Side-chain edits in a minibinder against a Lactiplantibacillus plantarum LytTR family protein

The site on this target, a LytTR family DNA-binding domain-containing protein from Lactiplantibacillus plantarum, posed a problem of mixed chemistry. Hydrophobic side chains lay among lysines, arginines and neutral polar groups, so a binder had to cover nonpolar surface without stranding groups that need water or a polar partner.

Target sequence: MIKIRISKNDSDKDDLVFFKVKRITHSIKQAIDILKNTKEGFFASTVDSNREEKLEYENIVYVEYLNRQVFIYTSTKVYYNRTSLSQFKKQAPNYLAQISKSVLINLYTIKGFQTKLNGNLLVTLNTGEKQIVSRKFVAPLRRQLKLVSGAS

Starting binder sequence: DEIDYSREELEAFADDFAESLINNAEETQRIARAEGLNLDQMKKKLRAAHKGVLRDLLAMKSDSADFAADIIMELFSAYLASQ

In silico complex, binder last:
Amino acid sequence: MIKIRISKNDSDKDDLVFFKVKRITHSIKQAIDILKNTKEGFFASTVDSNREEKLEYENIVYVEYLNRQVFIYTSTKVYYNRTSLSQFKKQAPNYLAQISKSVLINLYTIKGFQTKLNGNLLVTLNTGEKQIVSRKFVAPLRRQLKLVSGAS
Amino acid sequence: DEIDYSREELEAFADDFAESLINNAEETQRIARAEGLNLDQMKKKLRAAHKGVLRDLLAMKSDSADFAADIIMELFSAYLASQ
């Protein structure tokens, strides 16, 4: 059993995470990989009011490229940026995984999978939304799923 | 690179996929009827689809994917018989 203790960093120094473990288990390796891929936020415009806000990558559920824009879906709001999906993915943490030519999903928001009669894979996100994983993207997605298998 | 899952892991994967299939059984049967598939044809197609996903998504070895797919179809068949 892992004991977790958290204290507030009131200093100007960077936050520190310290692992005191007997061995680096699969779950500890996953936690380390998440922390290594932490990115600063970025600015995006709200769809409802066109206000520019700072958005944290960890709050993203999925991203969709449509009409020459990237639409960024959180649990509460939709944002957009005028950029390509490729450029967005380049700057994003690796837990934002591509599942089709036009869609990234946050692997930590996956609630379940469904195999369709035609062989396609459907993922259900924690918002209840469903996304189809294109065949080409199934194998790349597999490697990322090991990282999130314990994130419930 | 294929992954050698334990029996317990294979059974857990099969249970998860079977639950999803069962929860969507009415939609699946409607689609199968619209495609002109009888029950046996639908089951064969579903087994093949599940084996493919298990291999592609989970990098499962072929015989392990057969084992898990057989469990999925056994659970689904039991559900259908109970309706």

Nothing was measured at the bench; all structures and effects on binding were computed. The binder had three helices and 83 residues, so every residue numbered above 100 belongs to the target.

1. Carrying serine 20 to aspartate and glutamate 27 to phenylalanine, the binder was predicted to interact more weakly than the starting design. In helix 1, Ser20 had hydrogen-bonded to the backbone of target Phe113, and Glu27 had formed a salt bridge with Lys116. The mutant could not be placed reliably, and the loss of either polar contact might have been responsible.

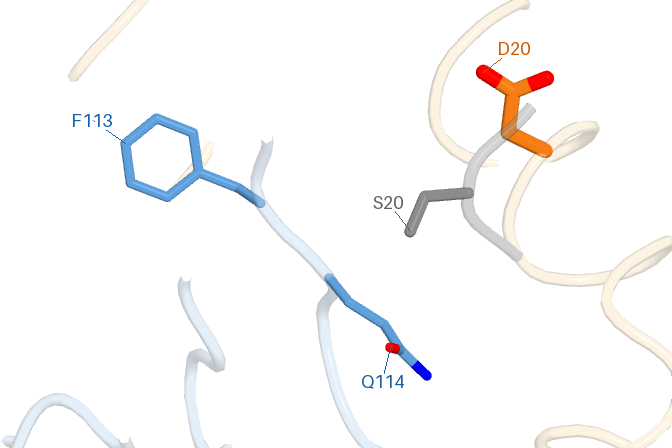
Serine 20 to aspartate, overlaid on the earlier pose, with the old side chain gray, the new one orange and target Phe113 and Gln114 blue. Here and below, any dashes link polar atoms that lie close in one sampled model; the text follows the consensus of the predictions, so the two can differ.

2. Valine 53 to leucine likely made the modelled binder looser than the starting design. Val53, in helix 2, had rested against target Thr115. No dependable pose emerged with leucine, whose extra carbon may have been too much for the space.

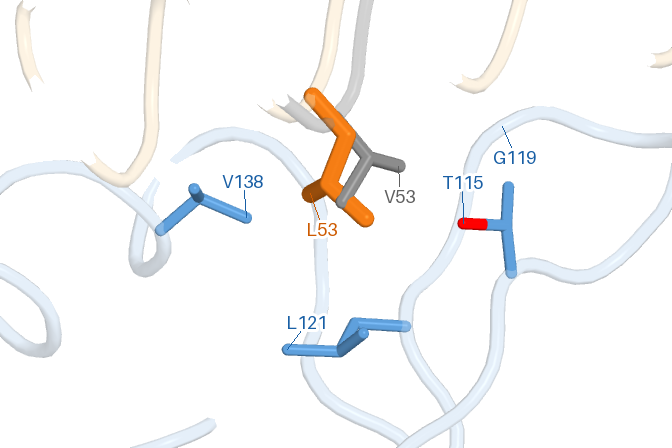
Valine 53 to leucine, with target Thr115, Gly119, Leu121 and Val138.

3. Evaluation of valine 53 to threonine predicted better binding, and this mutant became the best design so far. Thr53 kept the packing against target Thr115 and added a hydrogen bond to it. Threonine has nearly the shape of valine, so it probably supplied a polar partner without disturbing the fit.

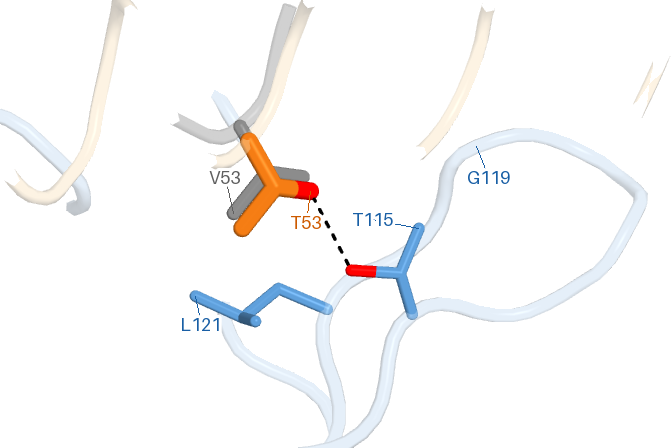
Valine 53 to threonine, with target Thr115, Gly119 and Leu121.

4. For glutamate 27 to glutamine, the prediction was a large setback from the Thr53 design. Glu27 had paired with target Lys116, and the mutant's placement was uncertain. Because glutamine preserves size but removes charge, the salt bridge appeared to be what mattered.

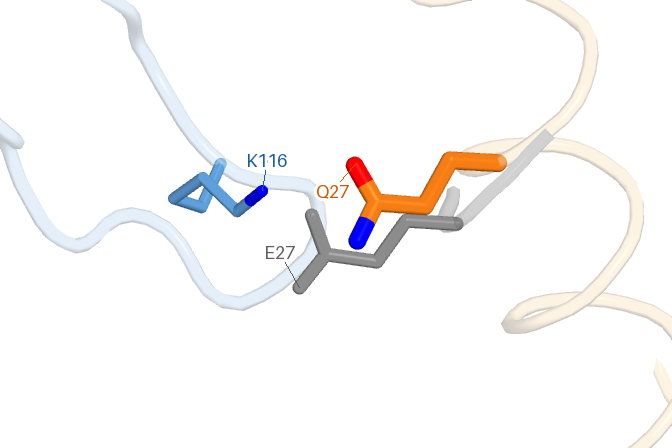
Glutamate 27 to glutamine, with target Lys116.

5. With alanine 59 to lysine, the computed interaction was far weaker than that of the best design so far. Ala59, in a loop, had lain against target Arg142. Repulsion or added bulk could explain the result, although there was no trustworthy pose to inspect.

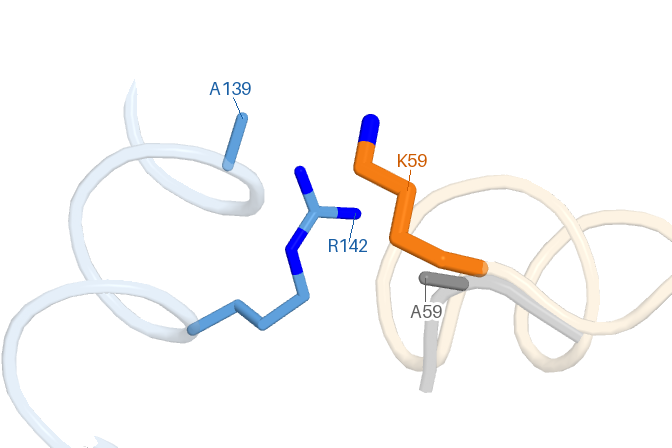
Alanine 59 to lysine, overlaid on the earlier pose beside target Ala139 and Arg142.

6. Histidine 50 to asparagine was expected to make a much looser binder. His50, in helix 2, had leaned on target Thr115. The mutant found no clear position, perhaps because a short amide could not replace the ring's packing surface.

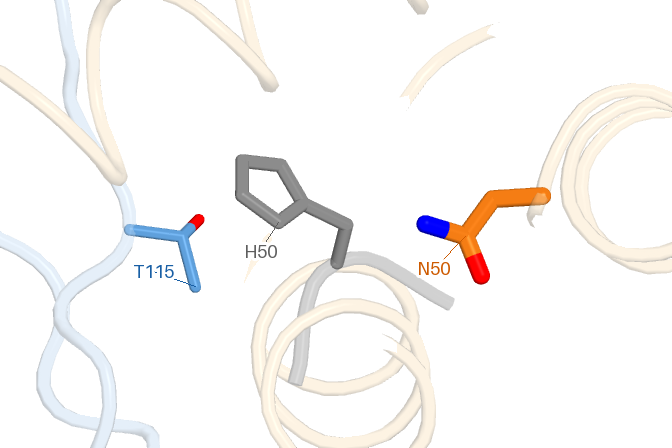
Histidine 50 to asparagine, overlaid on the earlier pose beside target Thr115.

7. Modelling serine 20 to methionine with lysine 45 to glycine suggested much poorer binding. Ser20 had bonded to the target Phe113 backbone and touched Gln114, while Lys45 in helix 2 had contacted Leu117. The new complex was poorly defined. Methionine is bulkier and lacks the hydroxyl, and glycine removes packing and destabilizes helices, but their effects were not separated.

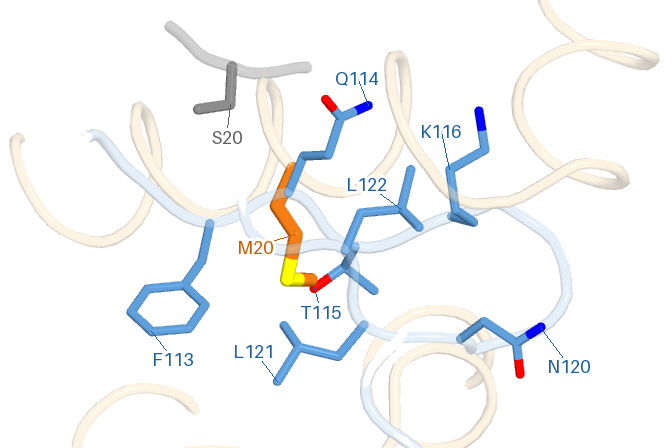
Serine 20 to methionine, overlaid on the earlier pose near target Phe113, Gln114, Thr115 and Leu121.

8. Alanine 78 to lysine amounted to a roughly neutral change in predicted binding and was not kept. Neither side chain at this helix 3 position made a lasting target contact, which probably explained the tolerance.

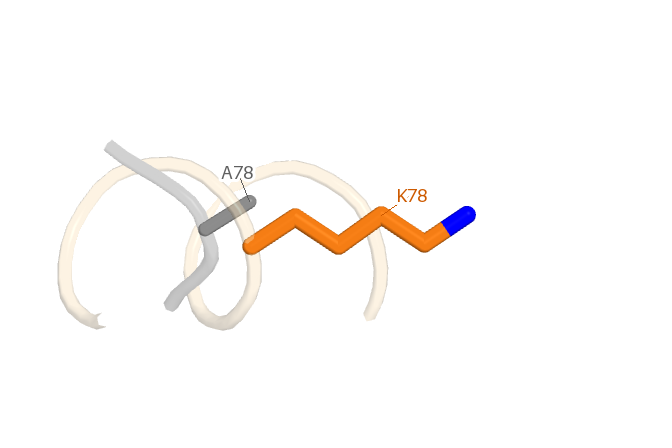
Alanine 78 to lysine, with no target residue near enough to draw.

9. Carrying asparagine 24 to aspartate, the binder had a far weaker predicted interaction. Asn24, in helix 1, had hydrogen-bonded to target Gln114 and Lys130 and packed against the former. The mutant lacked a credible pose despite offering a negative charge near lysine, suggesting that the amide's hydrogen-bond donor or its neutrality was important.

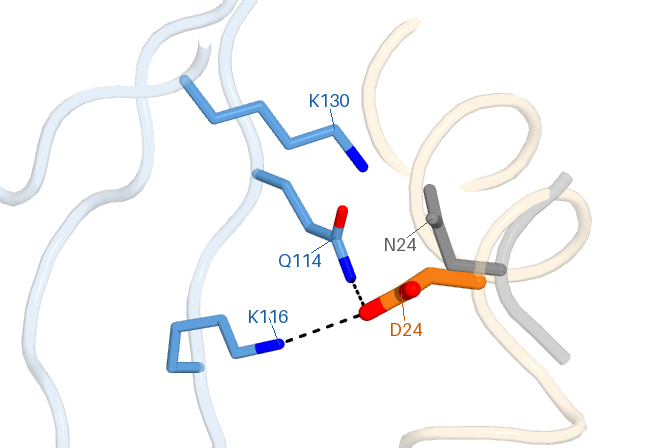
Asparagine 24 to aspartate, with target Gln114, Lys116 and Lys130.

10. Aspartate 56 to phenylalanine made the binder much looser in the model. Asp56, in helix 2, had touched target Val138 and shared a backbone hydrogen bond with Arg142. The new contacts were unresolved; the ring may have crowded the site, or the acid may have been missed on this basic surface.

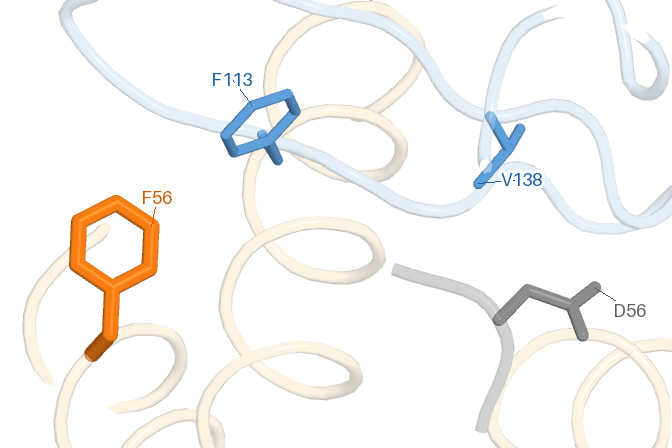
Aspartate 56 to phenylalanine, overlaid on the earlier pose beside target Phe113 and Val138.

11. Computation on glutamate 27 to glycine indicated much poorer binding. The side chain that had reached target Lys116 was gone, and no reliable arrangement was found. As with glutamine, lost charge was a plausible cause, possibly compounded by a less stable helix.

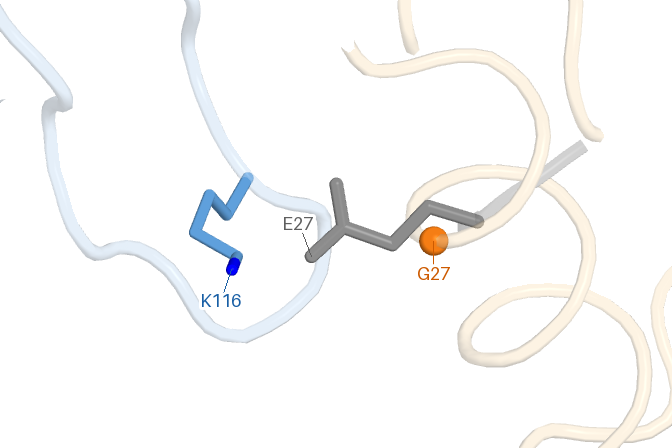
Glutamate 27 to glycine, with target Lys116.

12. Alanine 49 to methionine was a large predicted setback. Ala49, in helix 2, had only grazed target Thr115, Lys116, Leu117 and Gly119. The mutant could not be positioned with confidence, and those light contacts may have marked a gap too narrow for methionine.

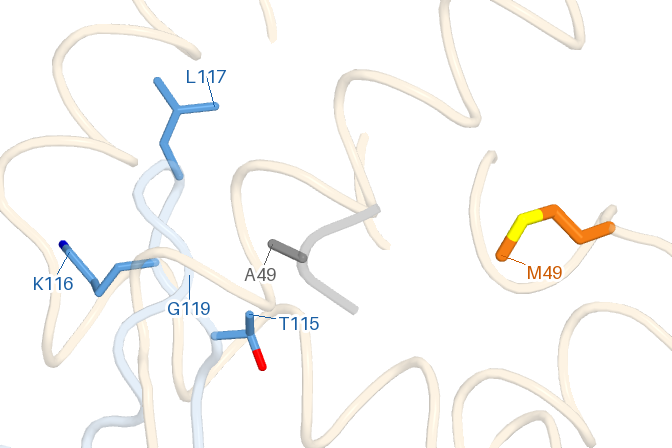
Alanine 49 to methionine, overlaid on the earlier pose beside target Thr115, Lys116, Leu117 and Gly119.

13. With leucine 46 to phenylalanine, the modelled interaction was far weaker. Leu46, in helix 2, had packed against target Leu117, whereas the mutant's geometry remained uncertain. Both side chains are hydrophobic, so size or shape was the likelier problem.

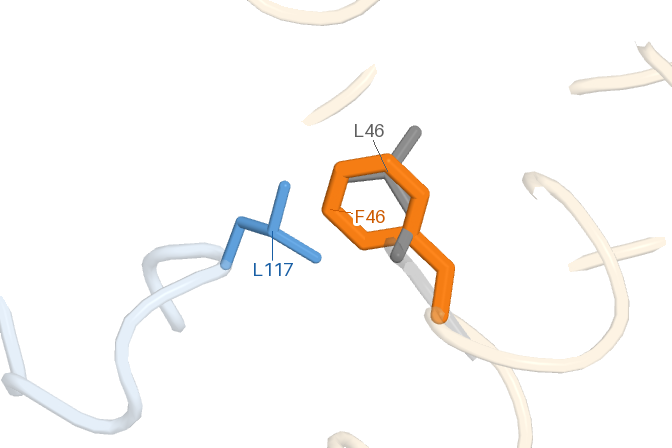
Leucine 46 to phenylalanine, with target Leu117.

14. Leucine 57 to methionine was predicted to loosen binding greatly. Leu57, in helix 2, had nestled among target Phe113, Leu121 and Val138. Methionine gave no convincing pose, suggesting that this hydrophobic patch preferred a branched side chain to a flexible, linear one.

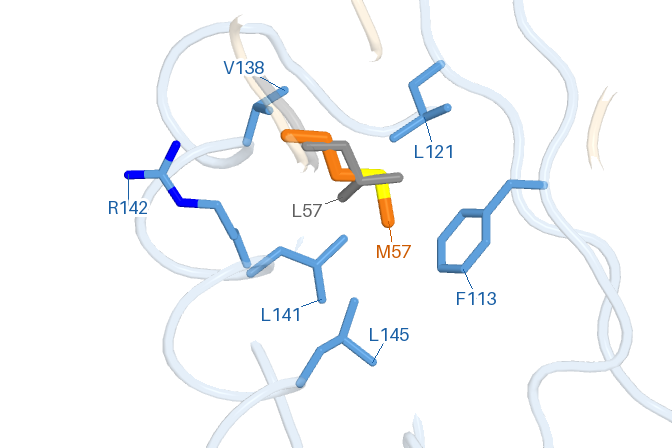
Leucine 57 to methionine, with target Phe113, Leu121, Val138, Leu141, Arg142 and Leu145.

15. Modelling alanine 59 to tyrosine pointed to much poorer binding. The contact with target Arg142 gave way to an ill-defined complex. Since neutral tyrosine also fared badly, limited room explained this loop position better than lysine's charge alone.

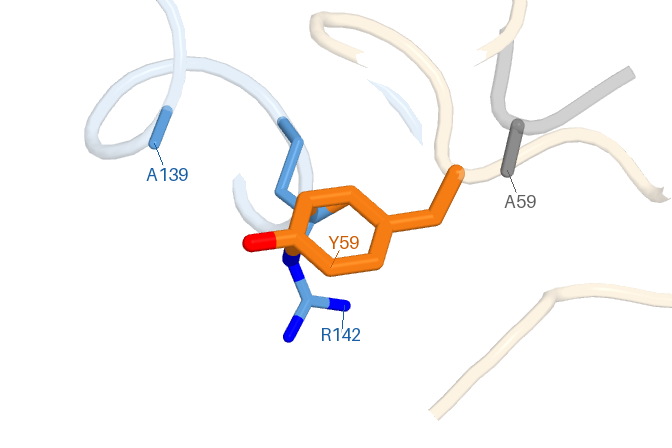
Alanine 59 to tyrosine, with target Ala139 and Arg142.

16. For isoleucine 31 to glutamate, the prediction was an improvement, and the edit joined Thr53 in the best design so far. Ile31, in helix 1, had only brushed target Leu117, whereas Glu31 formed a salt bridge with Lys116. One turn from Glu27, it probably helped by giving that lysine a second acidic partner at little cost in packing.

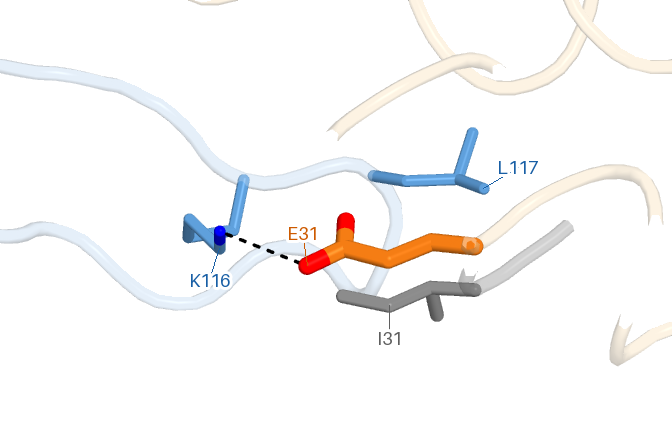
Isoleucine 31 to glutamate, with target Lys116 and Leu117.

17. Carrying isoleucine 3 to aspartate and aspartate 16 to tyrosine, the binder had a far stronger predicted interaction than the best design so far, and both edits were kept. In helix 1, Asp16 had made no persistent contact, but Tyr16 hydrogen-bonded to the target Phe113 backbone and packed against Leu145, Val148 and Ser149. Loop residue 3 remained peripheral, skimming target Lys146 before and also Arg142 afterwards. Elsewhere, binder Tyr5 gained contact with Lys146, and Glu9 and Ala12 with Ala151, while Asn24 lost its hydrogen bond to Lys130. Tyrosine's ring and hydroxyl seemed suited to nonpolar surface beside exposed backbone, and Asp3 to its basic neighbours, but neither edit was tested alone.

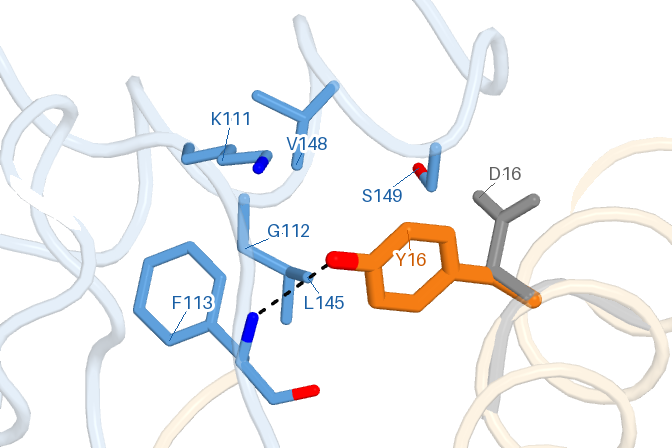
Aspartate 16 to tyrosine, with the old binder overlaid on the new pose near target Phe113, Leu145, Val148 and Ser149.

18. Glutamate 35 to tryptophan was expected to make the binder much looser than the updated best design. Glu35, in helix 1, had scarcely reached target Leu117, and the mutant had no well-defined placement. So slight a contact did not explain so large a loss.

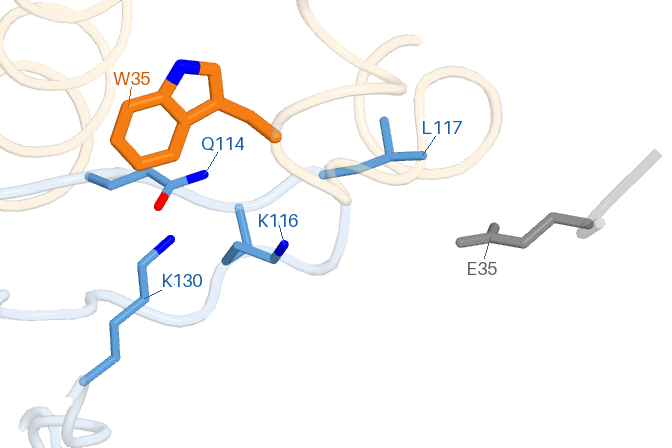
Glutamate 35 to tryptophan, overlaid on the earlier pose near target Gln114, Lys116, Leu117 and Lys130.

19. Evaluation of glutamate 35 to glycine predicted much poorer binding. The marginal contact with target Leu117 again offered no explanation, and the pose was unreliable. With both large and small replacements disfavored, glutamate may have contributed through its charge or by supporting the helix.

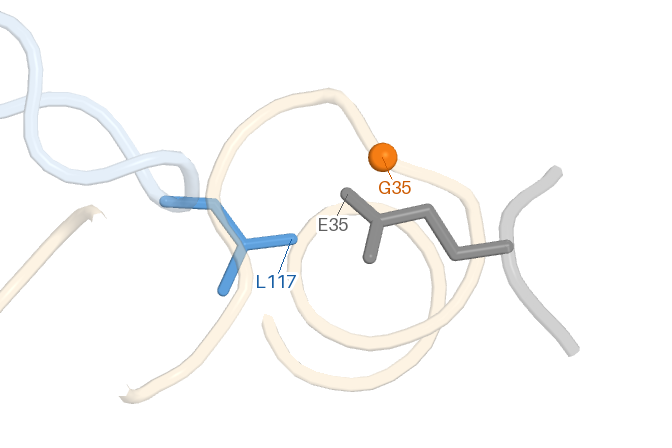
Glutamate 35 to glycine, overlaid on the earlier pose beside target Leu117.

The best design overall was mutant 17, which combined isoleucine 3 to aspartate, aspartate 16 to tyrosine, isoleucine 31 to glutamate and valine 53 to threonine. It was predicted to bind far better than the starting design, through a confidently modelled interface.

Final binder sequence: DEDDYSREELEAFADYFAESLINNAEETQREARAEGLNLDQMKKKLRAAHKGTLRDLLAMKSDSADFAADIIMELFSAYLASQ

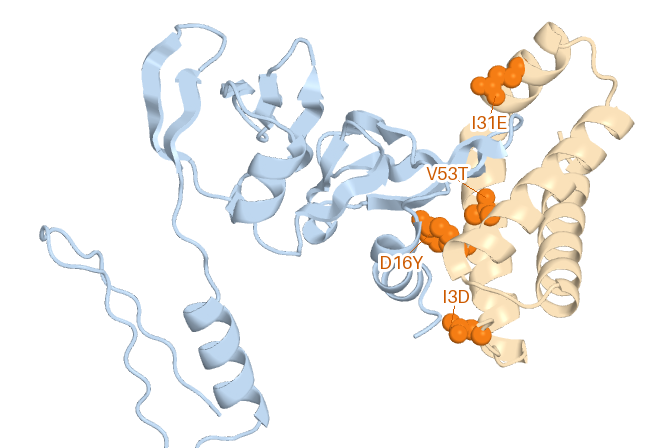
The final complex, with the target pale blue, the binder pale orange and side chains that differ from the start as orange spheres.

On helix 1, the predictions favored acids at positions 27 and 31 for target Lys116, and a neutral amide at 24 against Gln114. The favored design also bonded to the Phe113 backbone through Ser20 and Tyr16, the latter covering Leu145 and Val148, although these positions were edited only alongside others. On helix 2, the predictions favored closely fitted side chains: leucine at 46 against Leu117, histidine at 50 and threonine at 53 against Thr115, and leucine at 57 in the patch around Phe113, Leu121 and Val138. Aspartate was preferred at 56, where it paired with target Arg135 in the final model. The predictions argued against adding bulk at 46, 49, 53, 56 or 59, replacing the branched leucine at 57, and removing the acid at 27 or 35.